Engineer: The site on our target, an ASCH domain-containing protein, is a stretch of strands and loops where greasy side chains lie among polar groups. How does a helical minibinder cover the former while giving the latter hydrogen-bond partners in place of water?

The target is: MQELKLAEDIFDALEKGKTTTIRKGRRDIKLGNLLFESLETNRKEVVSVLNIHYCKLSNVYDGDLKNDGFKDHQDMWDQMKRFYPDLTLDDEVTTIKFVRNV

The starting binder, our first baseline, is: GYSMKELIEMKKILVEKFKELLKNADSPKFNENAKEVIRFMKKIAINDFDFSNLAYNFIVDFQKAKTRKEKVKLVERVVKQTKAVIKKEQ

In silico complex, binder last:
Amino acid sequence: MQELKLAEDIFDALEKGKTTTIRKGRRDIKLGNLLFESLETNRKEVVSVLNIHYCKLSNVYDGDLKNDGFKDHQDMWDQMKRFYPDLTLDDEVTTIKFVRNV
Amino acid sequence: GYSMKELIEMKKILVEKFKELLKNADSPKFNENAKEVIRFMKKIAINDFDFSNLAYNFIVDFQKAKTRKEKVKLVERVVKQTKAVIKKEQ
């Protein structure tokens, strides 16, 4: 089963309605089951990936970034730049669209 | 996986499952019944990329809905949308 590691605060966002995760690069994620696993604790949750979208960071849909938990494009840029210091607006990103099994 | 013909038949079955869910909307098991229909919908979606976005949007909206009335309205809408998909694919 494919898996992704989440920080605990991002993992908490699942409870608050997070339904996308946007990652730098063209990620090899498949439709179906995906295991989210906390970096800090034993917390785990299996979600269903229903769609995957590749685009330049500058072209991320507002709906997708808001479903990730970002307020707007500027907020997404500011937060993602901290994780990816070399990030540019022309970088390709993967938007993983998922639903919880609850 | 599934052939295109099989996926169309599964969408027809999904429509009937949603209709049955609506017939029993007053049941105290409505949310449990909806979870079963959604599980079947996910099975179609992971094998049918063109349907996957419709399924994603419905399930996200359904899980965010706070009342049974909102959930019923969402189900009524997705039945119409799924029927339109079936008609286009036939």

Analyst: We can compare mutants to see. Every structure and binding effect here is computed from models of the complex, and none is measured.

Engineer: Tell me if Y56A, in the binder's third helix, compromises binding.

Analyst: Yes, predicted binding is severely compromised. Y56 lies against target T19, L50, K97, F98 and V99, and hydrogen-bonds to target T19 and N67. With alanine, the binder has no reliable placement. Losing both the ring and its hydroxyl probably removes an anchor, so Y56 stays.

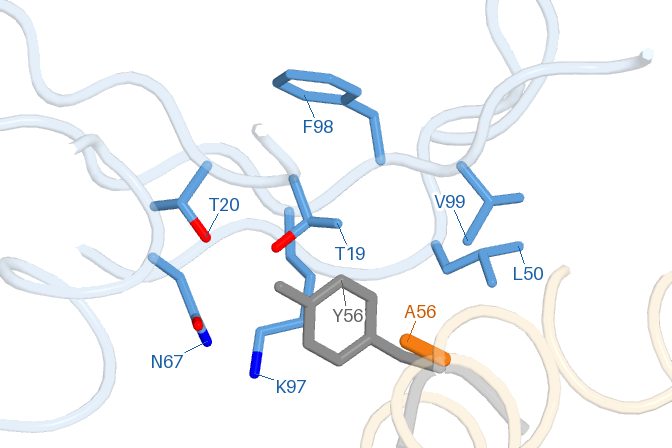
Y56A is shown with the old side chain in gray, the new one in orange, and target residues including T19, L50 and F98 in blue. Throughout, dashed lines are the polar contacts of just the one model drawn; the text follows the consensus of the predictions, so the two can differ.

Engineer: Where does K35R, in the second helix, stand relative to the baseline?

Analyst: About level in the predictions. K35 rests against target V102, which arginine only grazes. Both side chains are long and positively charged, which may make them interchangeable here. The baseline keeps K35.

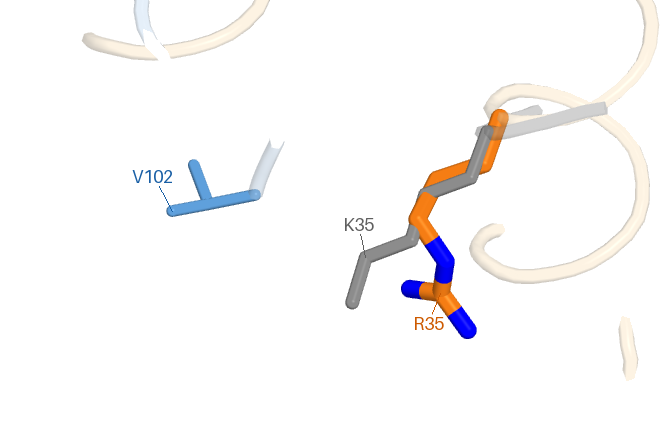
K35R is shown beside target V102.

Engineer: Does the I59F mutant hold on to the target more tightly?

Analyst: Seemingly not; its modelled grip loosens greatly. I59, in the third helix, meets target V99. Phenylalanine also reaches target L50, but binder I46 leaves target L31, and the backbone of target R100 bonds to binder K42 in place of Q63. The bulkier ring may shift how the helices sit. I59 stays.

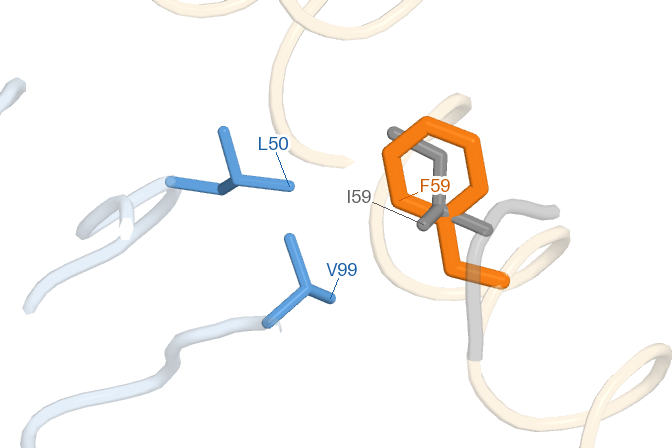
I59F is shown with target L50 and V99.

Engineer: Is binding preserved in the Y56W mutant?

Analyst: No, it's predicted to be reduced. Tryptophan covers much the same patch and bonds to the backbone of target F98, but gives up the hydrogen bonds to target T19 and N67 and the contact with V99. An aromatic ring alone apparently cannot replace tyrosine, which stays.

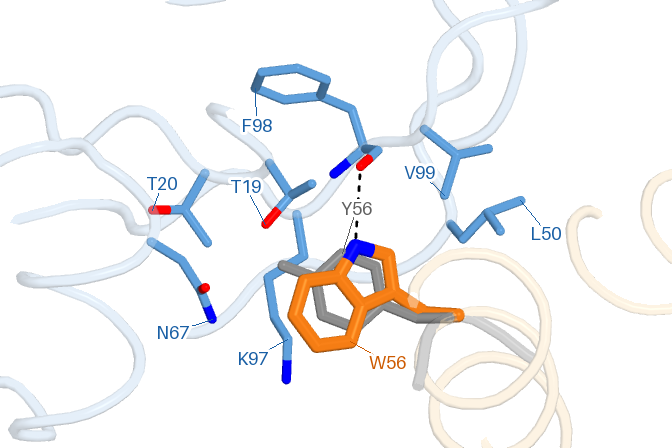
Y56W is shown among target T19, T20, L50, N67, K97, F98 and V99.

Engineer: Tell me if K64R, in the third helix, compromises binding.

Analyst: It doesn't; it strengthens predicted binding. Arginine keeps lysine's hydrogen bond to target N67 and adds one to the backbone of target G17. Its broad guanidinium group can donate in several directions, which plausibly lets it bridge them. K64R joins the baseline.

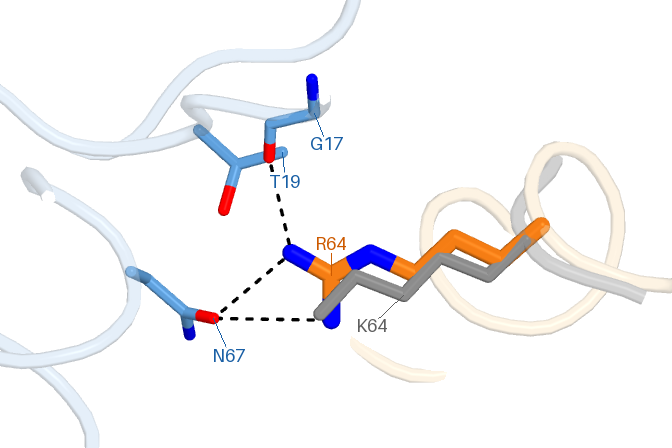
K64R is shown with target G17, T19 and N67.

Engineer: Where does a mutant with both A45L and Y56W stand against that baseline?

Analyst: Far behind, as computed. A45, in the second helix, only brushes target L31 and L50, while Y56 is held against the patch around target T19. With both changed, no dependable arrangement emerges. Leucine may crowd the interface, but Y56W is already unfavorable alone and A45L's share is unknown. Neither is kept.

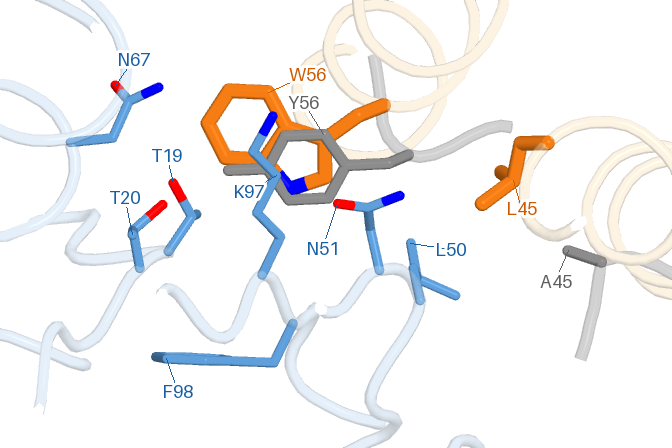
Y56W and A45L are shown with target residues including T19, L50, N51 and K97.

Engineer: Does the F49L mutant hold on more tightly?

Analyst: Seemingly not; its predicted grip stays similar. F49, in the loop between the second and third helices, skims target N51, whereas leucine settles against target L31. That new nonpolar contact brings no clear benefit, so F49 remains.

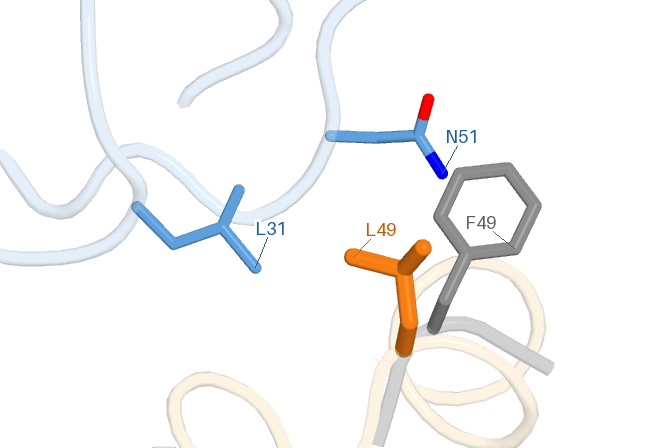
F49L is shown with target L31 and N51.

Engineer: Is binding preserved with I46F, in the second helix?

Analyst: Preserved and improved, the models say. I46 touches target L31, while phenylalanine spreads across target G32, S48 and L50. Binder F49 now meets target L31, and binder K42 bonds to target S48. Binder S52 trades its bond to target N51 for contact with target L50. Reaching that exposed leucine with a nonpolar side chain may be the advantage. I46F is carried forward.

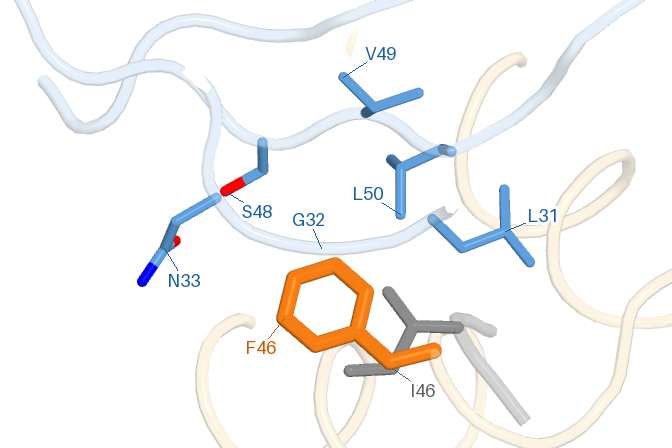
I46F is shown with target residues including L31, G32, S48 and L50.

Engineer: Tell me if I38M together with N53L compromises binding.

Analyst: It doesn't; the pair is expected to strengthen it. In the third helix, L53 rests on target N51, where N53 made a hydrogen bond. In the second, M38 just reaches target V102, while I38 had no lasting contact.

The target's tail is also held differently. Binder R39 lies against its V102, binder K35 bonds to the backbone of its N101, and binder K42 switches from N101 to the V102 backbone. Neither mutation can take sole credit, and both enter the baseline.

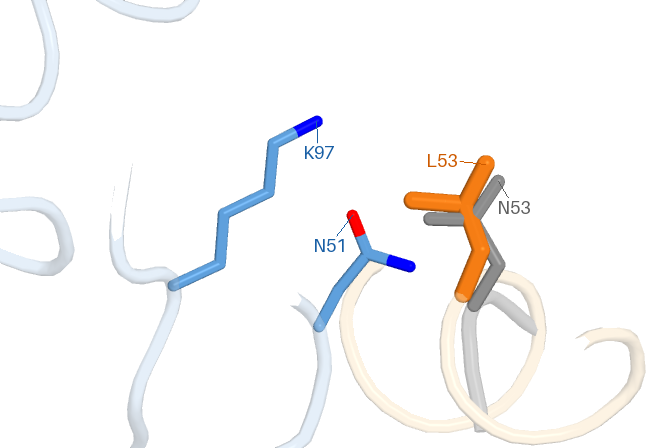
N53L is shown with target N51 and K97.

Engineer: Where does the mutant combining S52D and V60A, both in the third helix, stand?

Analyst: Far behind the baseline in predicted binding. S52 bonds to the backbone of target L50, and V60 covers target T19, but the mutant finds no convincing bound position. Burying a charge beside the strand could be costly, as could uncovering the threonine, and the effects can't be separated. Both mutations are dropped.

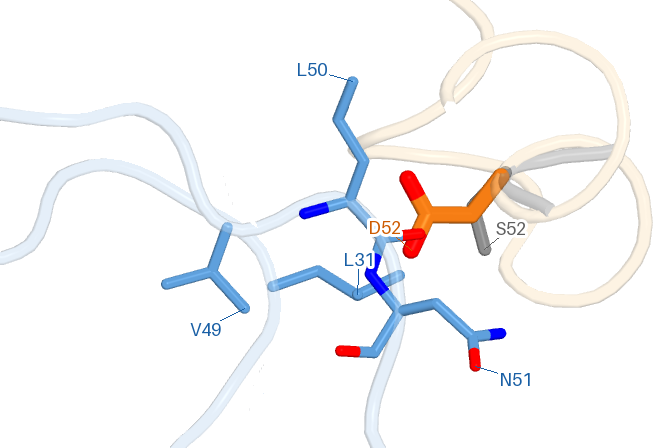
S52D, laid onto the earlier design's pose, is shown with target L31, V49, L50 and N51.

Engineer: Does the F46L mutant grip the target more tightly?

Analyst: Seemingly not; its computed hold is about the same. Leucine gives up target G32 and S48 but keeps L50 and picks up L31. This suggests that nonpolar contact with target L50 matters more than aromaticity. F46 stays.

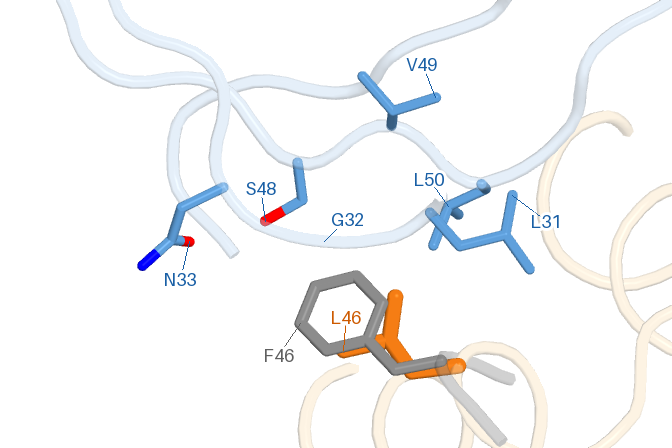
F46L is shown with target residues including L31, G32, S48 and L50.

Engineer: Is binding preserved in the F46Q mutant?

Analyst: No, it's reduced in the predictions. Glutamine retains contact with target G32 but loses S48 and L50. Hydrogen bonds appear from binder S52 to target N51 and from binder R64 to target T19, yet don't compensate. A polar amide seems a poor cover for this patch, and the baseline is unchanged.

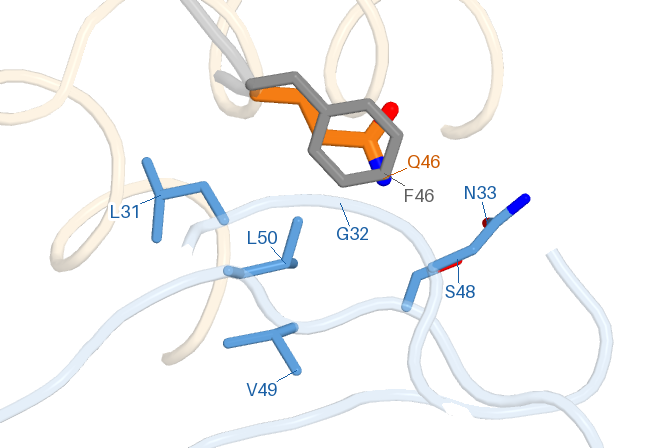
F46Q is shown with target residues including G32, S48 and L50.

Engineer: Tell me if L53G compromises binding.

Analyst: Yes, modelled binding is compromised. L53 leans on target N51, while glycine scarcely reaches target L50 or N51. Glycine offers no side chain and tends to destabilize helices, and either could contribute. L53 is retained.

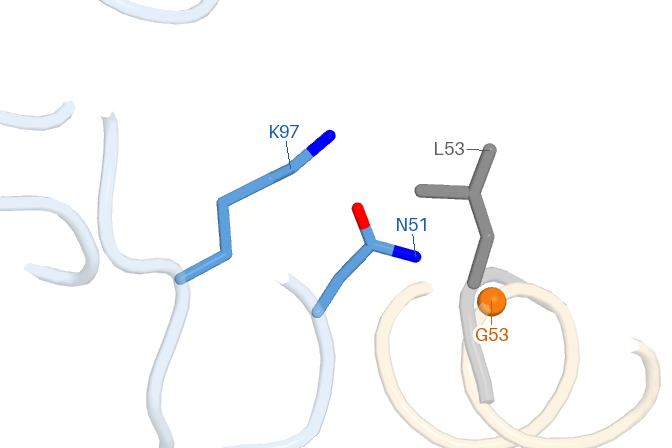
L53G is shown with target N51 and K97.

Engineer: Where does Y56N stand relative to the baseline?

Analyst: Far behind, by prediction. Of tyrosine's partners, asparagine keeps only target L50. Binder K35, R39 and K42 also lose interactions with the target's tail, though K42 regains its bond to target N101. Asparagine can hydrogen-bond, but is probably too short to span this patch. Y56 stays.

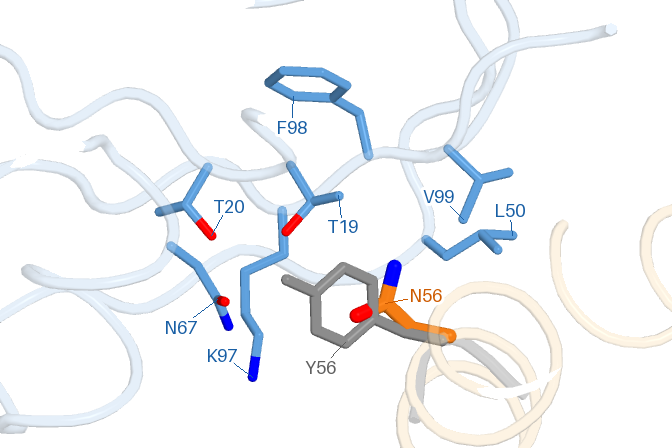
Y56N is shown with target residues including T19, L50, N67 and F98.

Engineer: Does the S52V mutant hold on more tightly?

Analyst: Seemingly not; its predicted grip loosens sharply. Valine still touches target L50 but has no hydroxyl to bond with its backbone, and binder K42 and F46 no longer press against target S48. The missing bond, the branched bulk or both may be responsible. S52 is kept.

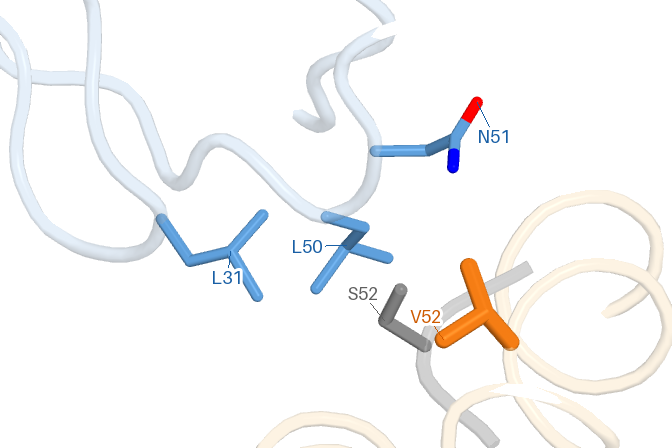
S52V is shown with target L31, L50 and N51.

Engineer: Is binding preserved with R39Y and F46N together in the second helix?

Analyst: No, it's expected to be greatly reduced. Y39 loses arginine's contact with target V102, and N46 merely skirts the surface around target G32 and L50 that phenylalanine covered. Binder K42 also exchanges its bonds to target S48 and V102 for one to N101. The result echoes F46Q, but can't be pinned on either mutation. Neither is adopted.

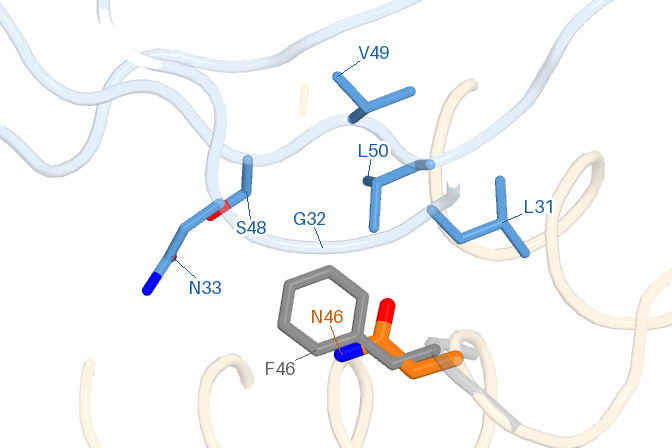
F46N is shown with target residues including L31, G32, V49 and L50.

Engineer: Which design comes out best overall?

Analyst: The one carrying I38M, I46F, N53L and K64R. It is predicted to bind far better than the start, with a confidently modelled interface.

Its sequence is: GYSMKELIEMKKILVEKFKELLKNADSPKFNENAKEVMRFMKKIAFNDFDFSLLAYNFIVDFQRAKTRKEKVKLVERVVKQTKAVIKKEQ

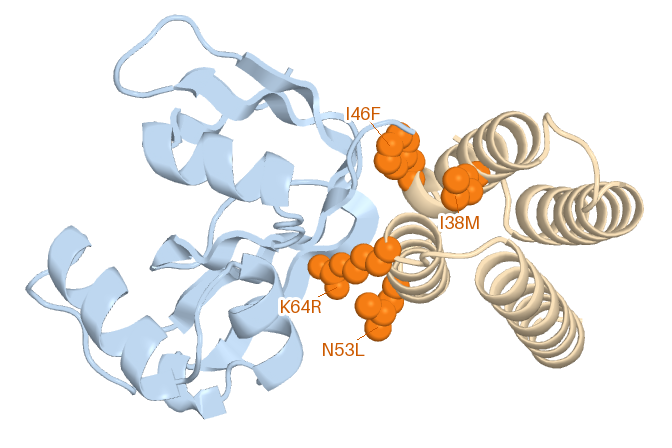
The final complex is shown with the target in pale blue, the binder in pale orange, and side chains that differ from the start as orange spheres.

Engineer: So what does this target want from a binder?

Analyst: The predictions favor a third helix built around Y56, whose ring covers the target's strands and whose hydroxyl finds polar partners. They also favor a small hydroxyl at 52 for the backbone of target L50, isoleucine at 59 against target V99, and arginine at 64 bridging target G17 and N67. Leucine suits 53, though its gain over asparagine is seen only alongside M38.

On the second helix, they favor phenylalanine or leucine at 46, reaching target L50, while binder K35, R39 and K42 line the target's tail. Arginine at 35 and leucine at 49 are tolerated.

They disfavor shrinking or enlarging Y56, valine at 52, glycine at 53, phenylalanine at 59 and a polar amide at 46. Added contacts appear to help only when the rest of the interface stays well seated.